A nanobody against Csm2 from Methanobrevibacter

A valine on a loop of the CRISPR system Cms protein Csm2 offers a binder two handles: a greasy side chain to cover and a backbone to hydrogen bond with. Here the binder is a nanobody, numbered sequentially like the target and not by an antibody scheme. All structures and binding changes below are computed predictions, unconfirmed by measurement.

Target: MASYRNQNKDNGEMKKITDEIKNCNMLKDIGIKKFVDVDDGYAYVVAENSKNLKTNQLRKFFAAIRKIEQKNSWDEIESEFYLIKPRMAVSVGRKKMPKPFYKLIMTCMEKVDIGSEEEKMENLKVFIEFFESIVAYHKYLYGE

Starting nanobody: EVQLVESGGGLVQAGGSLRLSCVASGITVENRVLAWYRQPPGNERDWVATIVLSLPIYADSVKGRFTVSRDNAKNTLYLQMNSLEPEDTATYYCWDKKSGIWGQGTLVTVSS

A model of the two together, with the target as the first chain:
């Protein structure tokens, strides 16, 4: 098996970010700067390492996530939030979504549904801003 | 050669407003990832806001009070600062992601 190190290097940035998020207590505890800062934030790095992810797939899932933002309470949000998971899994199975990106997003979502309702809504806000920033940087790097 | 020149800083009372400008040359602001940073006296430089295409992104400490925008005709990036607080006192810098170039900065002082 030639070049398994090269494959690990190609996935290393995504795994590093995913592991850092996995190690936090909840998403809001990391802080928005770490997710979106253009200099050394996660969103730019994720976009750089997601060249094979099509803009249409990103926009599709972001549209679903933005509909969730329009709701006023976790009770209204919860089922729509959890429906994102199987929809992304289908895209992975159809080879339209890279597995490292899927794992990253699943890890983020695990860190949203934690704490009080107020904390869950704060986590959700961070998640939405993170995803929105990924879409924007991806369009900047690879879009028209 | 890329140059970024900030202006619009000054002394303002708490609760007041200022608009900072960053005039660019050697680049076109429309197609850039541009950011505002600030350095409070005696402290490290801190991120304030970024604009990516049409998407503004803000630090929590300024969200709702500051607005970043650009005027493509004047090749200028703006930072509208409202409801200013003494902790907003800093030298404000414009930064271009692609070139890595910083402006020279403009000092904002907010008095209580």
């Amino acid at each position: 098996m030639a070049s398994y190190r090269n494959q690990n290097k190609d996935n290393g940035e995504m795994k590093k970010i995913t592991d850092e998020i996995k190690n936090c207590n909840m998403l809001k505890d990391i802080g928005i700067k770490k997710f979106v800062d253009v200099d050394d934030g996660y969103a730019y790095v994720v976009a750089e390492n997601s060249k094979n992810l099509k803009t249409n797939q990103l926009r599709k899932f972001f549209a679903a996530i933005r509909k969730i933002e329009q709701k006023n309470s976790w009770d209204e949000i919860e089922s729509e939030f959890y429906l994102i998971k199987p929809r992304m899994a289908v895209s992975v199975g159809r080879k339209k979504m890279p597995k490292p990106f899927y794992k990253l997003i699943m890890t983020c979502m695990e860190k949203v549904d934690i704490g009080s309702e107020e904390e869950k809504m704060e986590n959700l806000k961070v998640f939405i801003e993170f995803f929105e920033s990924i879409v924007a940087y991806h369009k900047y790097l690879y879009g028209e | 050669e890329v140059q970024l020149v900030e202006s619009g800083g000054g002394l303002v009372q708490a609760g007041g407003s200022l608009r900072l400008s960053c005039v660019a040359s050697g680049i076109t602001v429309e197609n850039r990832v541009l950011a505002w940073y600030r350095q409070p006296p005696g402290n490290e430089r801190d991120w304030v806001a970024t604009i990516v295409l049409s998407l503004p992104i803000y630090a929590d400490s300024v969200k709702g009070r500051f607005t970043v925008s650009r005027d493509n005709a004047k090749n200028t990036l703006y930072l509208q600062m409202n409801s200013l607080e003494p902790e907003d006192t800093a030298t404000y810098y414009c930064w271009d992601k692609k070139s890595g170039i910083w402006g020279q900065g403009t000092l904002v002082t907010v008095s209580s």

That valine is target Val38, and the starting binder gathers Val33, Thr50, Trp95 and Lys97 around it. The binder's CDR2 loop lies along a target helix bearing Ala136, Tyr137 and Tyr140, while framework residues Asp46 and Lys63 form salt bridges with target Lys33 and Glu129. Each round makes replacements in the current lead, the best design so far.

The A59T variant, set against the starting design, is predicted to be an equivalent binder. Neither alanine nor threonine at this CDR2 position keeps steady contact with the target, so the added hydroxyl apparently has little to work with. The lead stays.

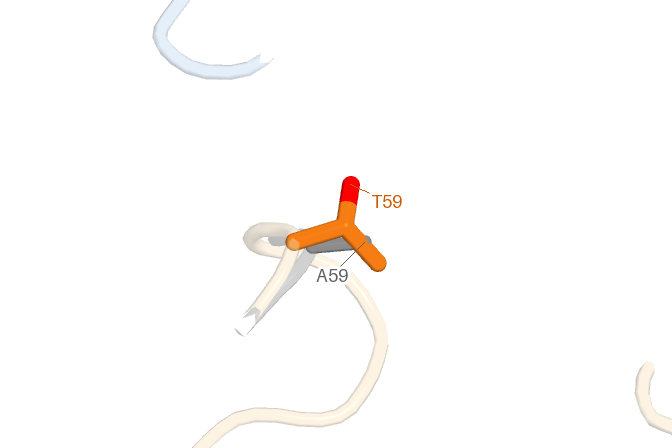
A59T, with no target residue near enough to draw; close-ups show old side chains in gray, new ones in orange and target residues in blue. Only one of the repeated predictions is pictured each time, with dashes for its possible hydrogen bonds; the text follows the consensus of the predictions, so the two can differ.

As for V33F/V52I/I57R, the binder is predicted to hold far more loosely. Val33 in CDR1 rests on target Val38, Tyr137 and Tyr140, while in CDR2 Val52 covers Ala136 and Tyr137, and Ile57 meets Val36. Extra bulk and charge may disrupt these nonpolar contacts, but the variant has no reliable modelled placement to inspect. It is dropped.

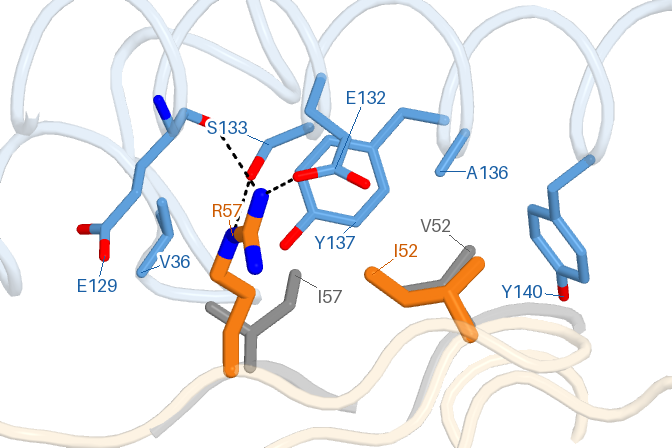
I57R and V52I near target Val36, Ala136 and Tyr137.

V33L/L53P/I57L probably leaves predicted binding just as tight. Leu33 additionally reaches target Tyr44, proline at CDR2 position 53 keeps Tyr140 but loses Lys139, and Leu57 trades Val36 for Ser133 and Tyr137. Gains and losses may cancel, and nothing is kept.

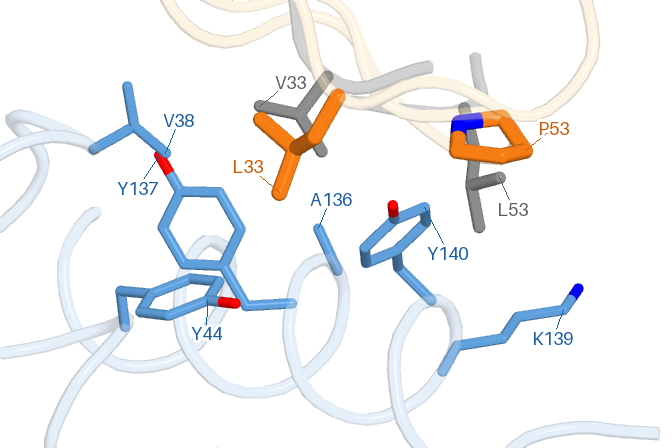
V33L and L53P with target Val38, Tyr44, Lys139 and Tyr140.

The short version for V33L/V52I/P56K: much worse predicted binding, so the lead stands. No dependable complex emerges. Leu33 has just been tolerated, which directs suspicion toward Ile52 crowding target Ala136 and Tyr137, or toward losing Pro56, which has no steady target contact but may shape CDR2.

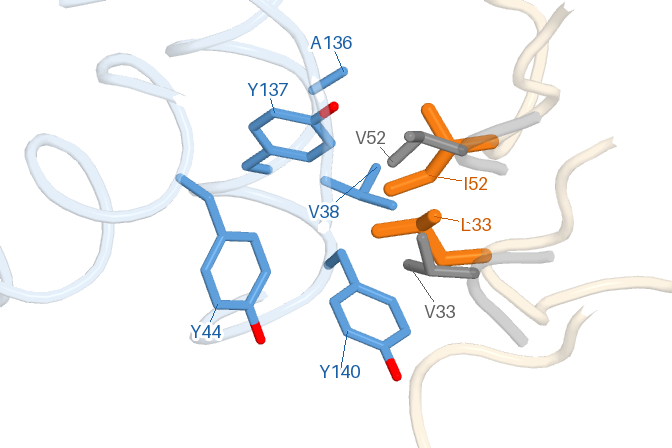
V33L and V52I with target Val38, Ala136 and Tyr137.

Against the current lead, V33L/L55I/W95F is a comparable binder in the predictions and is not adopted. Leu33 again reaches target Tyr44, and Phe95 in CDR3 covers Val38 and Asp39 as tryptophan does. In CDR2, Ile55 keeps Ala136 but lets go of Glu132. Small gains elsewhere, including a hydrogen bond from the binder's Asn31 backbone to target Tyr140, may compensate.

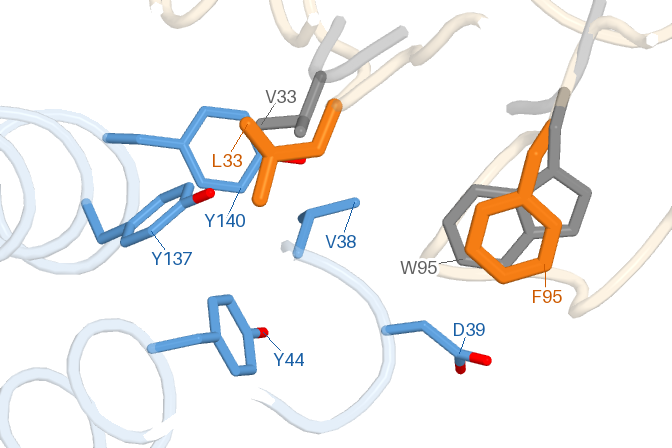
V33L and W95F beside target Val38, Asp39 and Tyr44.

With L55I alone, the predicted hold is looser, and the lead is unchanged. Leu55 spans target Glu132 and Ala136; isoleucine branches closer to the backbone and may fit less well, though its placement is uncertain. The previous round's companion replacements may have masked this cost.

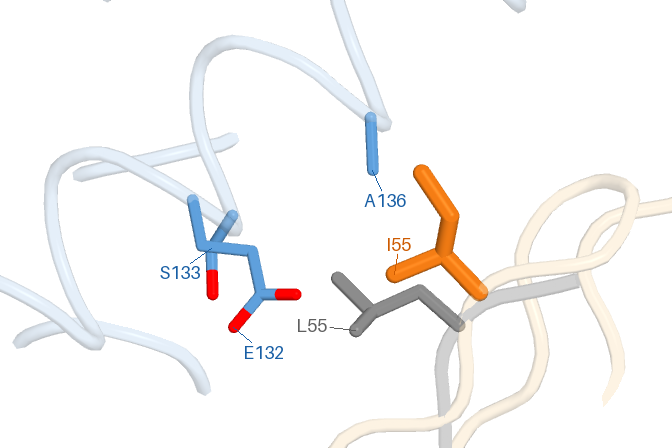
L55I near target Glu132, Ser133 and Ala136.

V33I/I57V/K97D is expected to leave the binder about as tightly bound. Ile33 and Val57 preserve their positions' nonpolar contacts. In CDR3, Asp97 gives up lysine's hydrogen bond to the target Val38 backbone and its contact with Tyr44, and puts negative charge near Asp39. The binder's Asp46 salt bridge and Tyr37 hydrogen bond also disappear. The contacts do not explain why this costs so little. The lead stays.

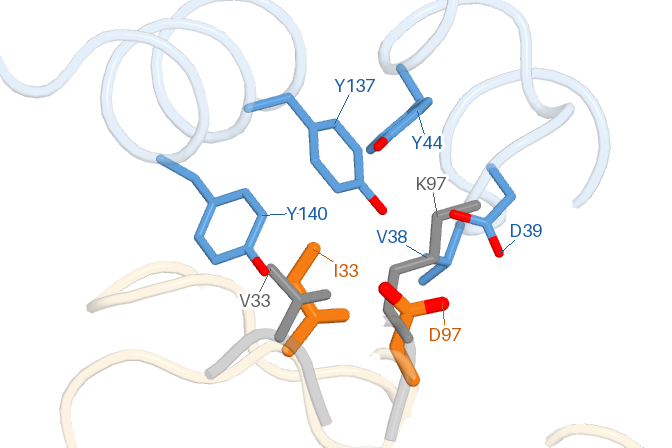
V33I and K97D with target Val38, Asp39 and Tyr44.

For N31L/L53F/Y58E, the forecast is much worse binding. Asn31 in CDR1 only grazes target Tyr140, Leu53 leans on Lys139 and Tyr140, and Tyr58 has no lasting contact. A ring at 53 could crowd the helix, or losing Tyr58 could unsettle CDR2; without a trustworthy complex, neither can be checked. All are discarded.

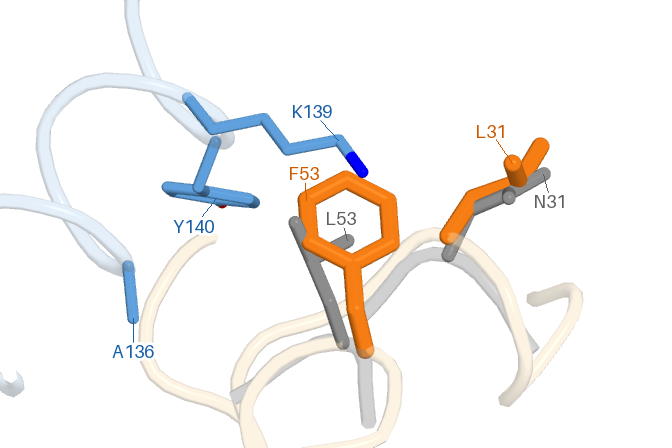
L53F and N31L near target Ala136, Lys139 and Tyr140.

The T50M/L55R/K98M variant is predicted to be a far weaker binder than the current lead and is set aside. Its position on the target is unresolved. Long side chains replace Thr50, against target Val38, and Leu55, against Glu132 and Ala136, and may not fit. Lys98 only brushes Tyr140, so it seems a less likely cause.

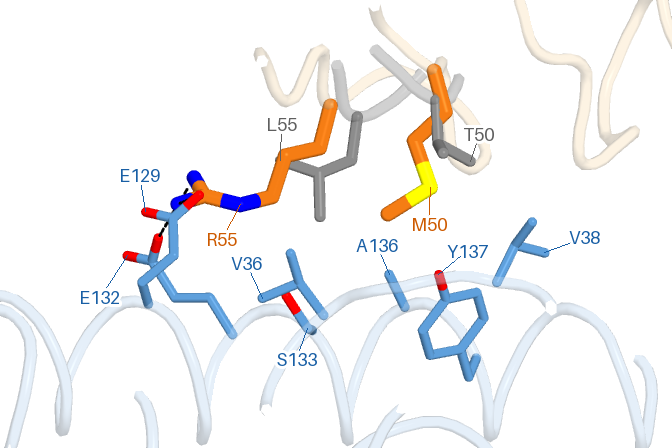
L55R and T50M near target Val38, Glu132 and Ala136.

With V33L/A59T/W95N, the binder is predicted to grip more tightly, and this becomes the current lead. Leu33 keeps valine's partners, Thr59 just reaches target Lys33, and Asn95 makes no steady contact. Framework Tyr37 switches its hydrogen bond from target Asp37 to Asp39, and framework Trp47 now meets Val38, while Lys97 stops packing against it. Removing the large ring may let the framework settle closer, though no replacement can take sole credit.

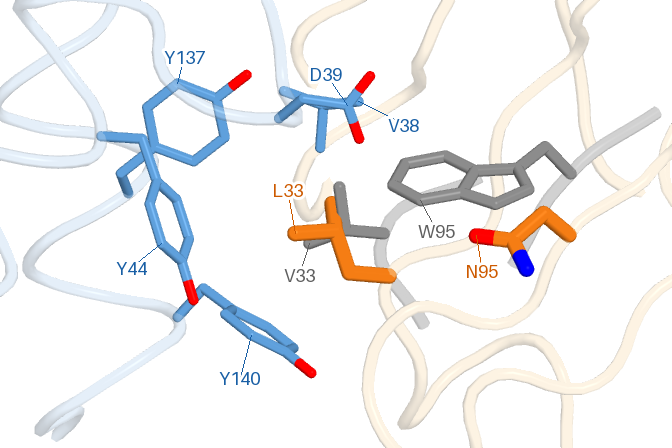
V33L and W95N with target Val38, Asp39 and Tyr137.

L33F/I57M/K97I probably leaves the binder far less tightly bound, according to the model, which finds no convincing arrangement. Phenylalanine may crowd the target's Val38, Tyr137 and Tyr140; methionine alters the packing on Val36 and Tyr137; and isoleucine cannot supply lysine's side-chain hydrogen bond. None is carried forward.

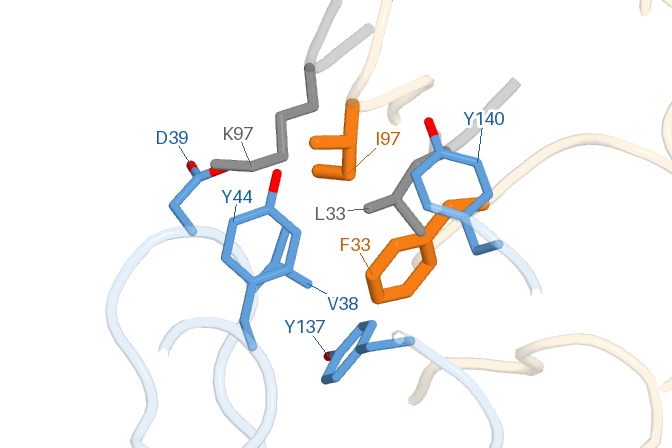
L33F and K97I near target Val38, Tyr44 and Tyr137.

In brief, L33M/V52Y/L55Q: predicted binding is much worse, and the lead holds. Met33 loses target Val38, Tyr52 leaves Ala136 and Tyr137 for Tyr140, and Gln55 loses Glu132. Binder Lys97 gains a salt bridge to Asp39 but abandons the Val38 backbone and Tyr44. The new charge pair seems a poor trade for close packing.

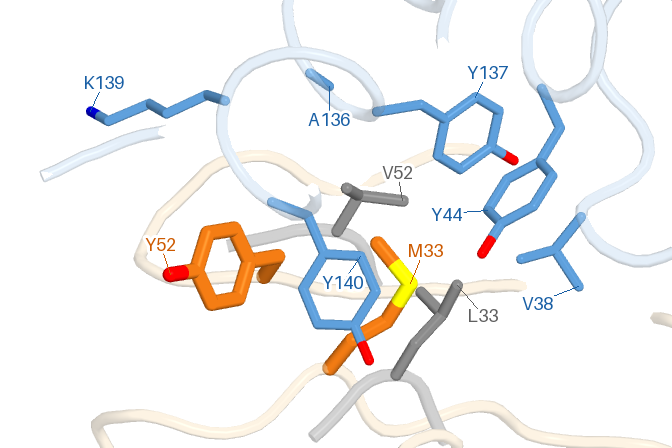
L33M and V52Y with target Val38, Ala136, Tyr137 and Tyr140.

Set against the current lead, N31R/L53S/I57Q is a stronger predicted binder and takes its place. Arg31 still only skims target Tyr140. Ser53 hydrogen bonds to the backbone of Ala136 and Tyr140, plausibly because a small hydroxyl side chain can tuck close to the helix. Gln57 keeps Val36, loses Tyr137 and hydrogen bonds to Ser133. Their separate contributions are unknown.

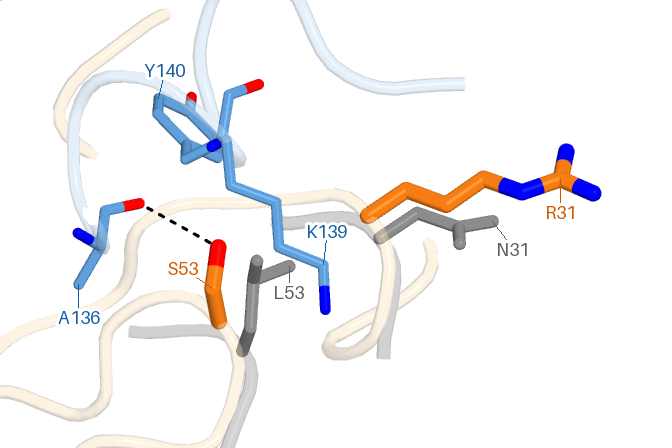
L53S and N31R with target Ala136, Lys139 and Tyr140.

Turning to Q57L, the modelled hold is tighter, and the replacement is kept. Leucine gives up the hydrogen bond but packs against target Val36, Ser133 and Tyr137 together. This single change suggests that filling the largely nonpolar patch is worth more than bonding to its serine.

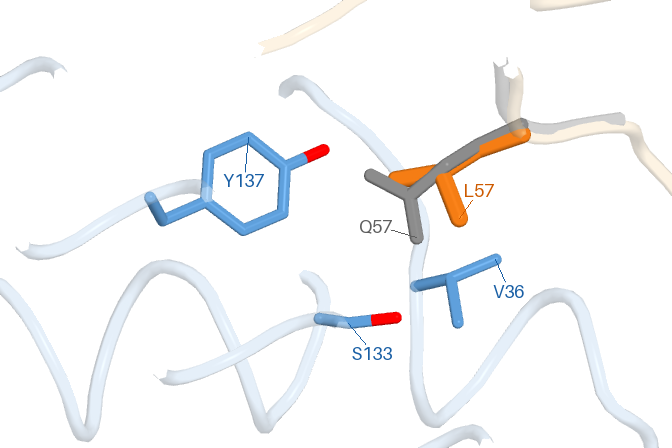
Q57L with target Val36, Ser133 and Tyr137.

L33W is expected to leave the binder much less tightly bound and is rejected. No credible complex emerges. Tryptophan is probably too large for leucine's space among target Val38, Tyr137 and Tyr140, consistent with both variants carrying phenylalanine here.

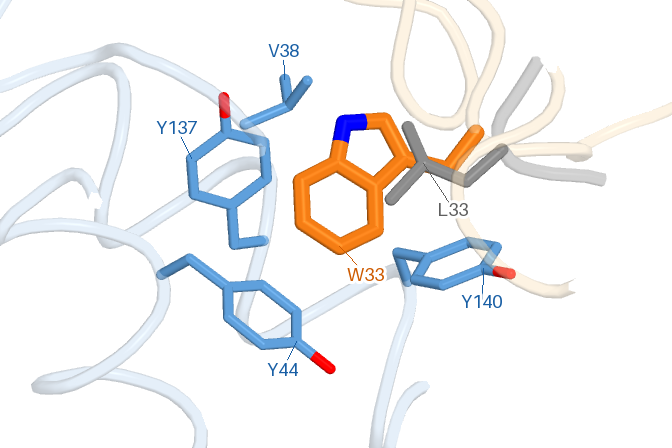
L33W near target Val38, Tyr44, Tyr137 and Tyr140.

The best design overall carries N31R/V33L/L53S/I57L/A59T/W95N relative to the start. It has a confidently modelled interface and is predicted to bind far better.

Final nanobody: EVQLVESGGGLVQAGGSLRLSCVASGITVERRLLAWYRQPPGNERDWVATIVSSLPLYTDSVKGRFTVSRDNAKNTLYLQMNSLEPEDTATYYCNDKKSGIWGQGTLVTVSS

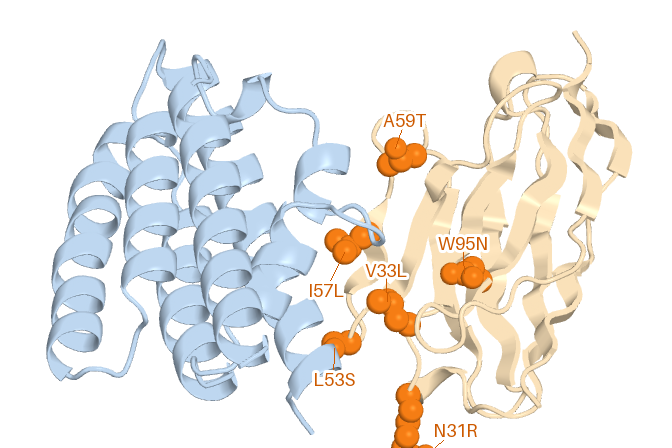
The final complex, with the target in pale blue, the binder in pale orange and side chains that differ from the start as orange spheres.

The predictions favor modest aliphatic side chains on this target's nonpolar surface: leucine at binder position 33 against Val38 and the helix tyrosines, valine at 52 over Ala136, leucine at 55 across Glu132 and Ala136, and leucine at 57 between Val36 and Tyr137. Binder Trp47 and Thr50 complete the cover on Val38, while position 95 needs no large ring.

Around that core, the favored design has Ser53 bonding to the target's helix backbone, Tyr37 to Asp39 and Asp60 to the backbone of Ile32 and Lys33. It retains the Asp46 and Lys63 salt bridges and Lys97's bond to the Val38 backbone, although one variant loses the Asp46 and Lys97 bonds at little predicted cost. The predictions argue against aromatics at 33 and isoleucine alone at 55 and, less firmly because they appear only in combinations, against larger residues at 50 or 52 and long polar ones at 55.